Antibody Fv design against an Orientia tsutsugamushi tetratricopeptide repeat protein

The target was a tetratricopeptide repeat family protein from Orientia tsutsugamushi, or possibly one domain of it. The site was a helical surface mixing hydrophobic and charged side chains.

Target sequence: MKNMCKKLAIILSLILLNTPAIVAEQSIQQNPIQDRAILAKEYFNIGSSFLRLKKYHEAIENFDIAIKYDPSYASAYNSKGIALADLESH

Starting Fv: VH: QVQLVQSGSELKKPGASVKVSCKASEYNPLDPSRNWVKQAPGQGFEWMGWIDTRTRKPTYAQGFTGRFVFSLDTSVSTAYLQISSLKAEDTATYYCANGRLLIPYYWGQGTTVTVSS VL: DVVMTQTPPSLPVNPGEPASISCRSSQSDDYYDGDDNLHWYLQKPGQSPQLLIYKVSNRASGVPDRFSGSGSGTDFTLKISWVEAEDVGVYFCSQFINLQTTFGGGTKLEIK

Predicted structure:
């Protein structure tokens, strides 16, 4: 893929652009936070804040996104259920 | 490495408007938020809120729900902060930051807006 | 409104010595799954902030293990087990509570 597409690019880069190529590779290397479950927890926390404020539609929207990132997220399902039940009571 | 490049500093009169841009050098679908943060001269940071690049829905901090508008271009690579009816108290450096929703970790270089008569 | 009280406001330290910075929130989040949304940043002179610690105790990628975070509820601490010259700058905490992020006032770390 990118490594294979670099056959000619690497040869030319090594001749003329060795230092910039090394810097470019370092700049692409890592997102400092790799865990997709962090996103699920963040959406859950936002949904829980909306639920506490009795903004049930907004809560459910965020719980659904949390579940999309982590389909096994038991707390998000439970809190969505609470929001749905409360929405139906009102 | 992701770079956030903001538009240049601006000098404005009270009552004018300003639109600050923030362009990300690459897209990462795991980093859906663009945060805006205000730093008044000699002071700490105030979080203004964020816009979710997945839903395009802004969330505004308390105190920033009136004259402040967050938006995205169609590619979501550029986020915008628009401030209308500028006041002297809006004089500050404005940072954009992207990352997880609640964890800003790539920051722009800042854009200084100066509001003076 | 949430108030984050960060102490000390200024922290002169000899190289090689430990340093400790405290953030106290006026409210605790009464609901979380996982660690609190409490983060630590370093802003060096003339630069943008950089993330050091996220969610109380998780080091961001590339942050040396001499940086550690701890705490819960309303009280949080950043520790540097030994200070190096490259650590100078202003440290800020931030926390998300009730759909708001609040920053601490900052701690200027200086070499004596």

Antibody residues carry the prefix H: or L: for the heavy or light chain, and unprefixed residues belong to the target. Numbering is sequential along each chain. Every structure and effect on binding described here was predicted by computation, and none was measured. Each candidate was built on the running best and compared with it.

The first candidate combined H:L102→P, L:N37→L and L:Y54→Q. In CDR-H3, H:L102 had rested against E42 and I46, with a backbone hydrogen bond to E42, while neither light-chain residue had a steady contact. The set was predicted to be damaging, and no reliable pose emerged. Proline may have distorted the loop, though its effect was not isolated.

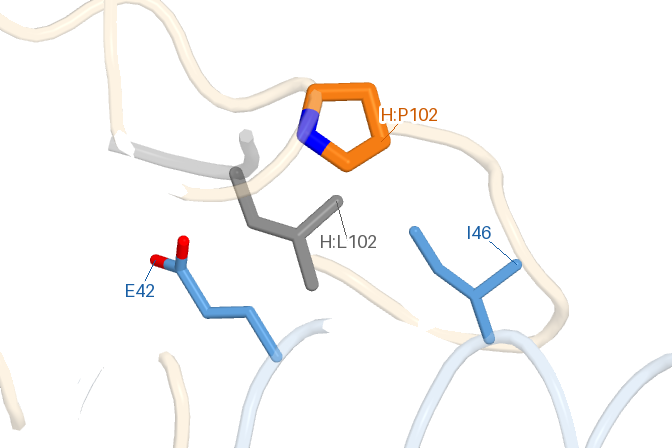
H:L102→P near E42 and I46, overlaid on the earlier pose, with the old side chain gray, the new one orange and target residues blue. Here and below, any dashes link polar atoms that lie close in one sampled model; the description keeps to bonds found in a majority of the models.

H:N28→L, H:Y106→P and L:Y32→R came next. Of the old residues only L:Y32 reached the target, grazing N45. This candidate was predicted to bind more weakly and could not be placed with confidence. The contacts did not explain why.

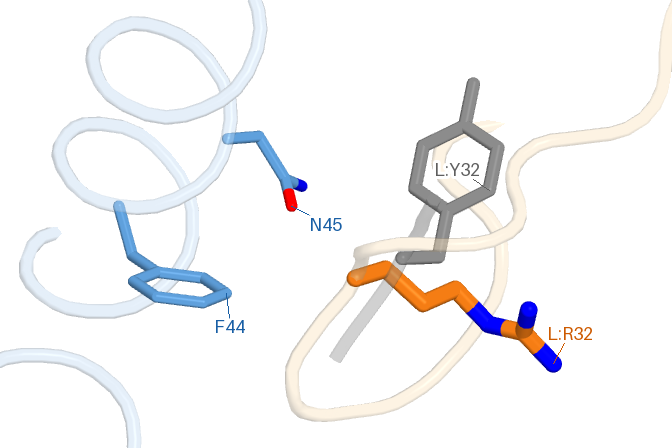
L:Y32→R beside F44 and N45, overlaid on the earlier pose.

H:Y27→E changed a single CDR-H1 residue that had no lasting contact with the target. It was predicted to be advantageous and became the running best. The glutamate made no steady contact either, but the pose shifted and H:R54 settled against Y43, so the benefit was presumably indirect.

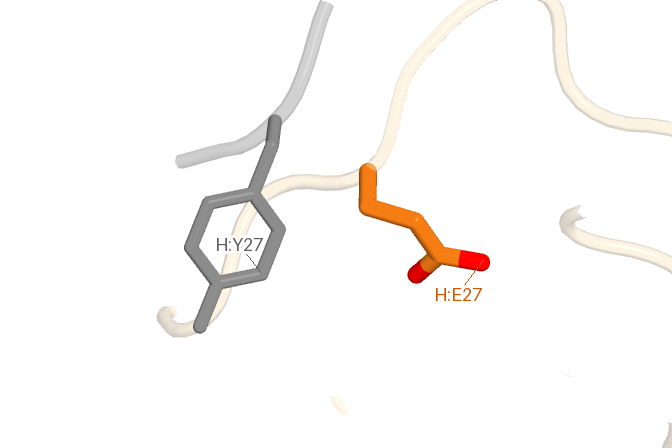
H:Y27→E, with no target residue near enough to draw.

The fourth candidate carried H:P29→Y, H:P32→I and L:L99→I. H:P29 had brushed Y69, H:P32 had lain against L39, and L:L99 in CDR-L3 had covered I46, S49 and F50. The substitutions were predicted to stabilize the complex, and all were kept. In a shifted pose, H:Y29 packed against D35, R36 and L39 and hydrogen-bonded to R36. H:I32 reached both L39 and Y43, and L:I99 exchanged I46 for L53, which L:N98 now also met. Broader hydrophobic coverage at both ends of the helix probably outweighed the losses, which included a salt bridge from H:R100 to D35.

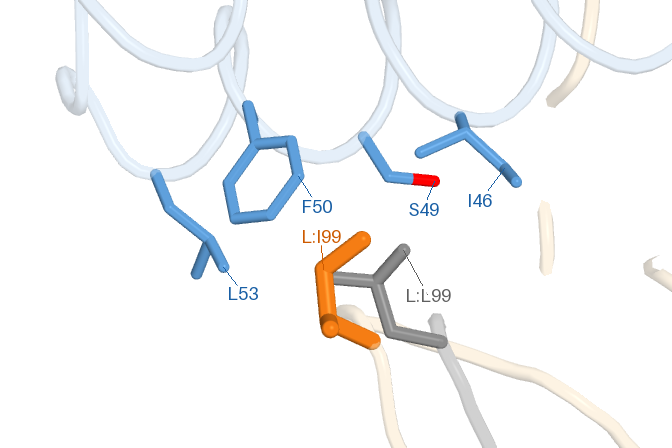
L:L99→I among I46, S49, F50 and L53.

H:R54→Y, L:N98→W and L:I99→L were then tried together. H:R54 had hydrogen-bonded to Y69, L:N98 had touched L53, and L:I99 had sat against S49, F50 and L53. The result was predicted to bind much more weakly, and its pose was uncertain. The two new aromatic rings may have crowded the interface.

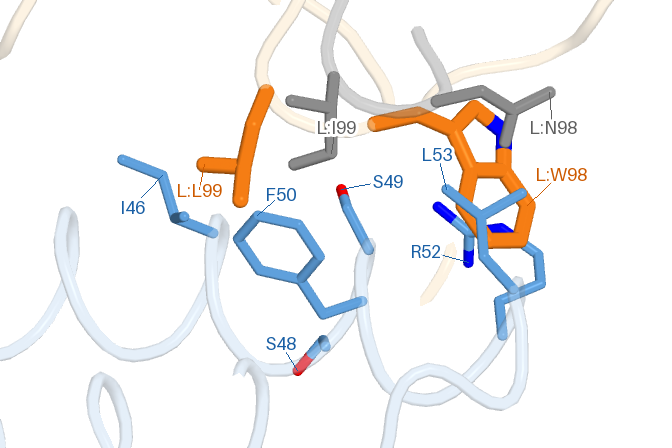
L:I99→L and L:N98→W near S49, F50, R52 and L53, overlaid on the earlier pose.

The sixth candidate joined H:Y29→P and L:I99→L with H:L101→Y. H:Y29 had covered D35, R36 and L39, and L:I99 the patch around F50. H:L101 had packed against Y43 and I46, its backbone bonded to E42. The combination was predicted to be severely damaging. Proline only skimmed L39, H:Y101 lay against I38 and E42, and L:L99 traded L53 for I46. Lost CDR-H1 packing and a poor fit for the larger CDR-H3 residue were both plausible causes.

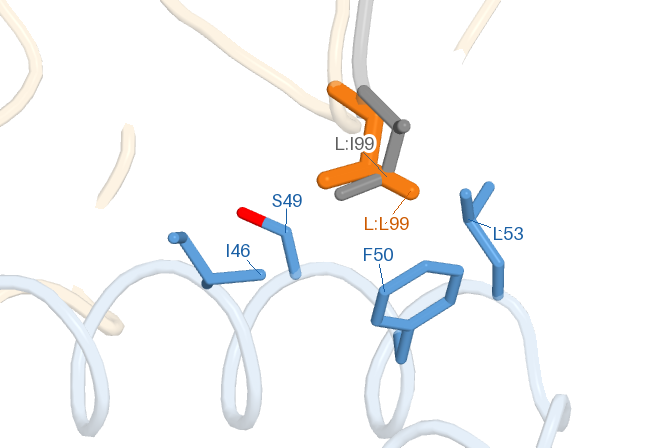
L:I99→L with I46, S49, F50 and L53.

H:R100→G, made alone, replaced a CDR-H3 arginine that formed a salt bridge with E42. It was predicted to destabilize the complex. Glycine made only glancing contact with I33, Q34 and E42, and although H:I103 gained packing, H:Y29 lost its hold on D35 and L39. Removing the charge pair, or loosening the loop, probably accounted for the result.

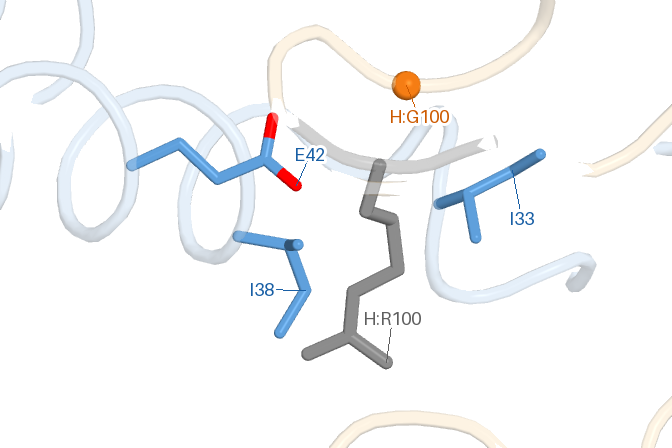
H:R100→G near I33, I38 and E42.

Next came H:Y29→D, H:T55→N and H:L102→D. The tyrosine had lain across D35, R36 and L39, the threonine had grazed Y43 and I65, and the leucine had rested on I46. Far weaker binding was predicted, with no dependable pose. Carboxylates would be costly to bury against L39 and I46, and nearby D35 and E42 may have repelled them.

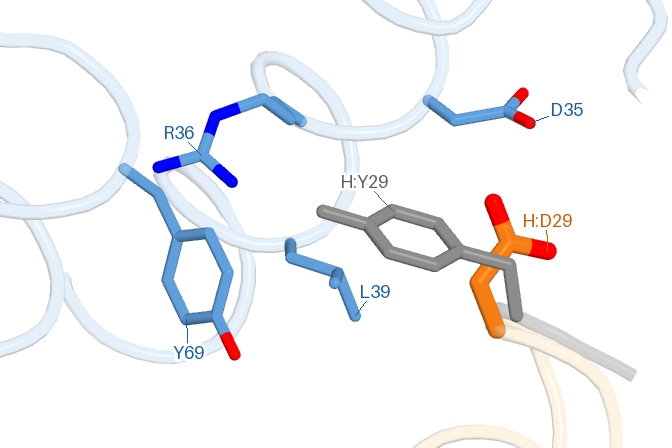
H:Y29→D near D35, R36, L39 and Y69, overlaid on the earlier pose.

The ninth candidate comprised H:L101→V, L:Y31→F and L:I99→L. H:L101 had contacted E42, Y43 and I46, L:Y31 had hydrogen-bonded to S49, and L:I99 had touched S49, F50 and L53. This was predicted to be damaging. Valine packed only against E42, L:F31 leaned on R52, and L:L99 again took I46 in place of L53. Valine may have been too short to fill the space beside Y43 and I46.

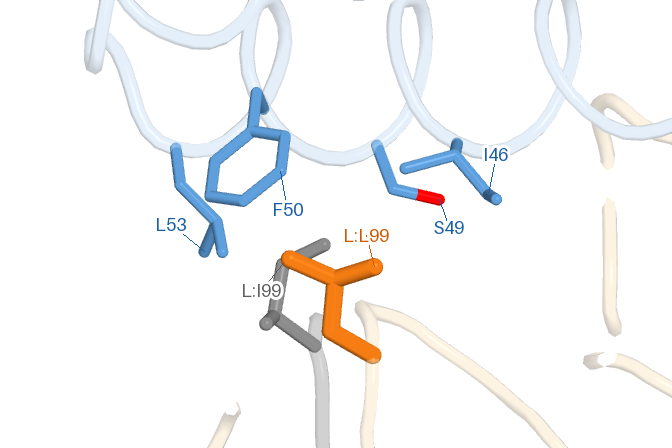
L:I99→L beside I46, S49, F50 and L53.

H:Y29→E, H:L30→W and L:D29→L altered the first CDR of each chain. The two heavy-chain residues had together covered D35, R36, I38 and L39, while L:D29 had just reached R52. They were predicted to destabilize the complex greatly. H:E29 formed a salt bridge with R36 and H:W30 lay over D35, R36 and L39, but the pose moved. H:L101 left Y43 and I46, and H:R54 lost its bond to Y69. The new charge pair apparently could not repay that disruption.

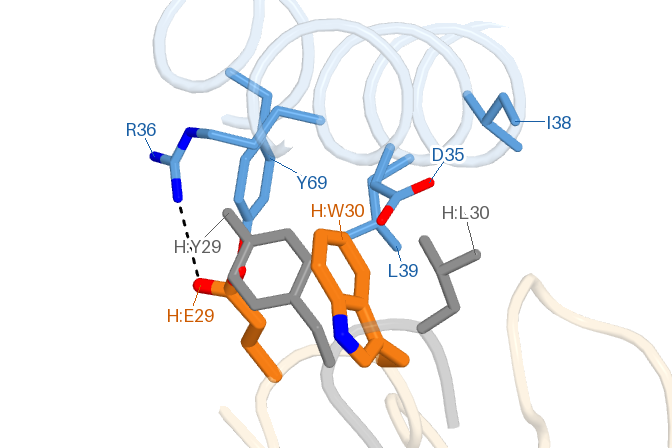
H:L30→W and H:Y29→E near D35, R36, I38 and L39.

The eleventh candidate carried H:R54→K and H:K57→N in CDR-H2, along with L:Y31→F. All three old residues had made polar contacts: H:R54 a hydrogen bond to Y69, H:K57 a salt bridge to E61, and L:Y31 a hydrogen bond to S49. It was predicted to bind more tightly and became the running best. H:K54 and H:N57 touched the target only lightly, and L:F31 packed against N45. H:T55 gained I65 and H:L101 moved from Y43 to I38, while CDR-H1 gave up some packing. Exposed polar bonds compete with water, so those lost may have been worth little. No substitution could be credited alone, and L:Y31→F had also appeared in the ninth candidate.

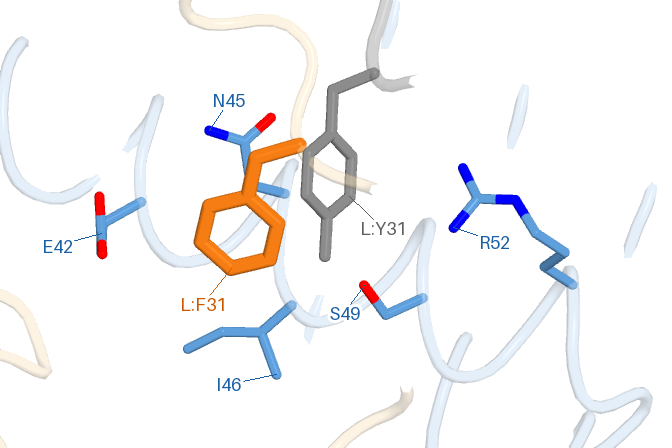
L:Y31→F among E42, N45, I46, S49 and R52.

H:Y29→D, H:L30→H and L:N98→S followed. Both heavy-chain residues had packed against D35 and L39, and L:N98 against L53. The effect was predicted to be highly damaging. The pose shifted, neither H:D29 nor H:H30 kept a steady contact, and serine scarcely reached L53. More polar side chains seemed unable to hold CDR-H1 against L39.

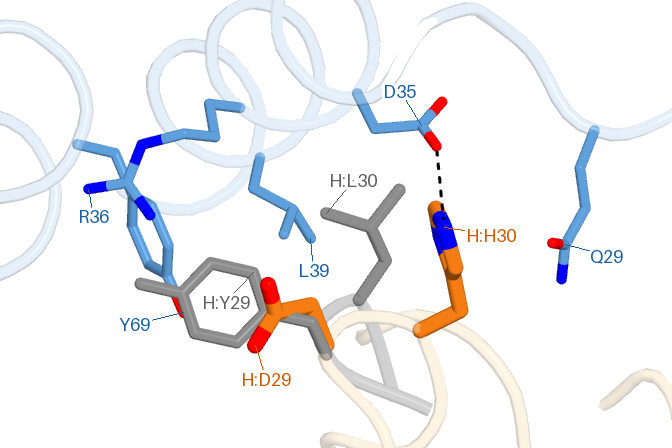
H:Y29→D and H:L30→H near D35, R36 and L39, with the old binder overlaid on the new pose.

The thirteenth candidate combined H:I32→Y, H:L101→I and L:D30→Y. H:I32 had touched Y43, and H:L101 had touched I38 and E42. L:D30 had hydrogen-bonded to S49 and held R52 through a salt bridge and a backbone hydrogen bond. Binding was predicted to weaken. In an altered pose, H:Y32 met L39 and H:I101 met Y43 and I46, but L:Y30 only brushed R52 and H:Y29 came away from D35 and L39. Losing the aspartate's polar network likely contributed.

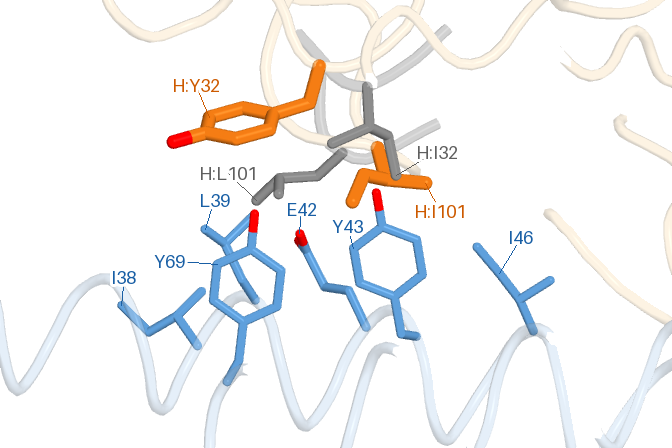
H:L101→I and H:I32→Y near I38, L39, E42, Y43 and I46.

H:D52→W, H:T59→W and L:F31→N were tested as a set. H:D52 had packed against Y43 and hydrogen-bonded to it, H:T59 had skimmed F50, and L:F31 had rested on N45. The complex was predicted to be strongly destabilized. H:W52 reached I46, H:W59 reached F50 and K55, and L:N31 hydrogen-bonded to N45. However, the pose changed and H:Y29 and H:L30 lost packing, perhaps because the bulky tryptophans levered the antibody out of position.

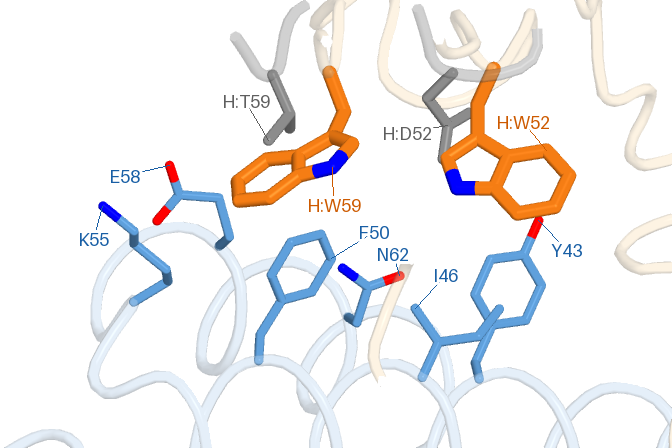
H:D52→W and H:T59→W near Y43, I46, F50 and K55.

Another candidate carried H:Y29→P, H:D52→N and L:I99→L. The old residues had engaged, respectively, D35 and L39, Y43, and the S49, F50 and L53 patch. It was predicted to bind far more weakly. Asparagine kept the hydrogen bond to Y43 as the pose shifted, but proline hardly touched D35 and L39, and leucine missed L53. Thinner packing at both ends of the helix was the likely cost.

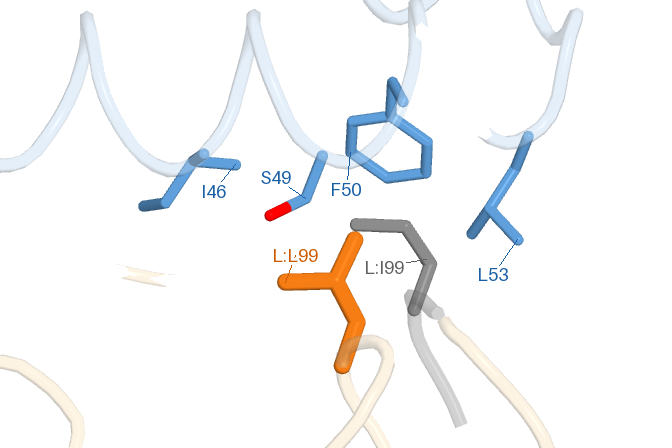
L:I99→L shown with I46, S49, F50 and L53.

H:I32→R, H:D52→V and L:N98→F replaced two partners of Y43 and one of L53. Together they were predicted to be damaging. Arginine found no steady partner, valine only grazed Y43, and phenylalanine lay against R52. H:D31 took up contacts with L39 and Y43 in the shifted pose, while H:Y29 and H:L30 lost packing. That rearrangement probably made up for only part of what was lost.

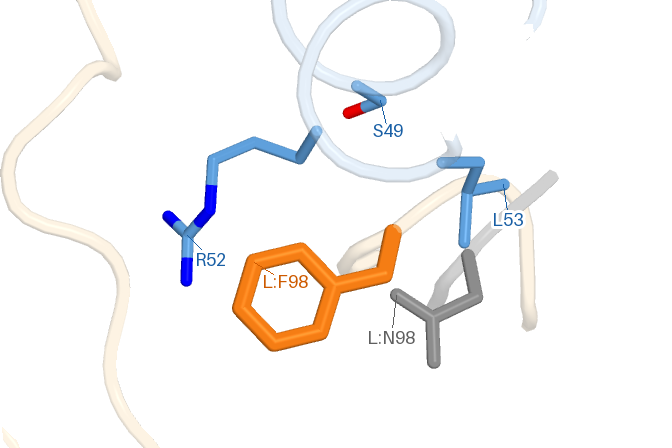
L:N98→F beside S49, R52 and L53.

L:I99→Y changed only the isoleucine lying against S49, F50 and L53. This substitution was predicted to destabilize the complex severely. Tyrosine packed against I46 and F50 but not S49 or L53, and CDR-H3 lost contacts with I38 and E42, despite gains elsewhere in the heavy chain. The position seemed to suit a compact aliphatic side chain better than a long aromatic one.

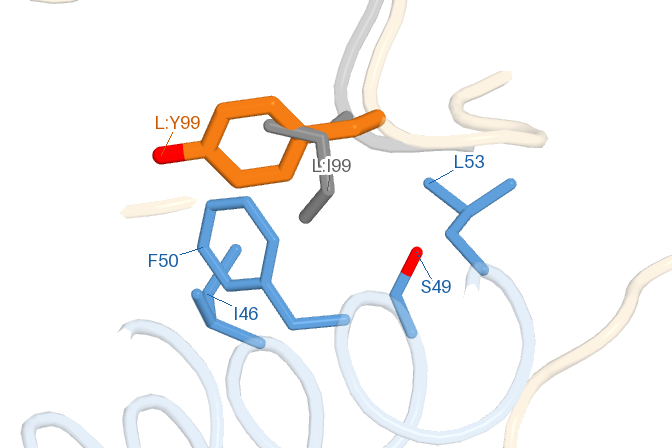
L:I99→Y among I46, S49, F50 and L53.

The best design overall was the eleventh candidate, which carried H:Y27→E, H:P29→Y, H:P32→I, H:R54→K, H:K57→N, L:Y31→F and L:L99→I. It was predicted to bind far more tightly than the starting Fv, and its interface was modelled with confidence.

Final Fv: VH: QVQLVQSGSELKKPGASVKVSCKASEENYLDISRNWVKQAPGQGFEWMGWIDTKTRNPTYAQGFTGRFVFSLDTSVSTAYLQISSLKAEDTATYYCANGRLLIPYYWGQGTTVTVSS VL: DVVMTQTPPSLPVNPGEPASISCRSSQSDDFYDGDDNLHWYLQKPGQSPQLLIYKVSNRASGVPDRFSGSGSGTDFTLKISWVEAEDVGVYFCSQFINIQTTFGGGTKLEIK

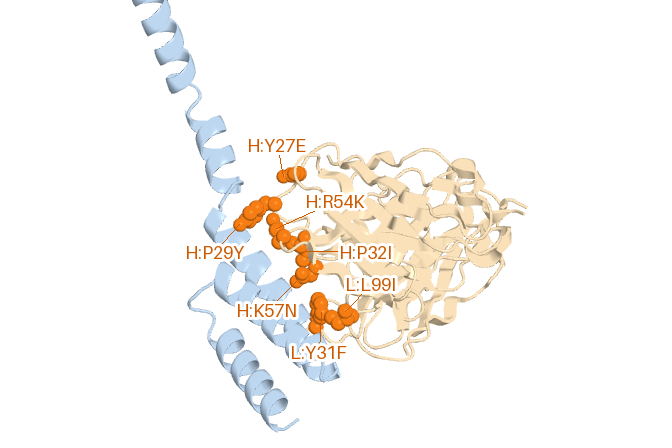
The final complex, with the target pale blue, the binder pale orange and side chains that differ from the start as orange spheres.

The predictions favored a binder that covered the helix from D35 to L53 with largely hydrophobic side chains. At one end, tyrosine at H:29 and leucine at H:30 lay over D35 and L39. In the middle, H:I32 met Y43, leucines at H:101 and H:102 covered I38, E42 and I46, and L:F31 met N45. At the other end, isoleucine at L:99 spanned S49, F50 and L53, supported by L:N98. The favored polar anchors were two aspartates, H:D52 for Y43 and L:D30 for S49 and R52, whereas the bonds to E61 and Y69 appeared dispensable.

Single substitutions supported glutamate over tyrosine at H:27, arginine over glycine at H:100, and isoleucine over tyrosine at L:99. The remaining preferences came from combined substitutions and were less certain. They argued against proline or acidic residues at H:29 and H:102, leucine at L:99, replacing H:L101 or either anchoring aspartate, and adding tryptophans to the interface. New local contacts were generally not favored when they came at the expense of CDR-H1 packing on D35 and L39.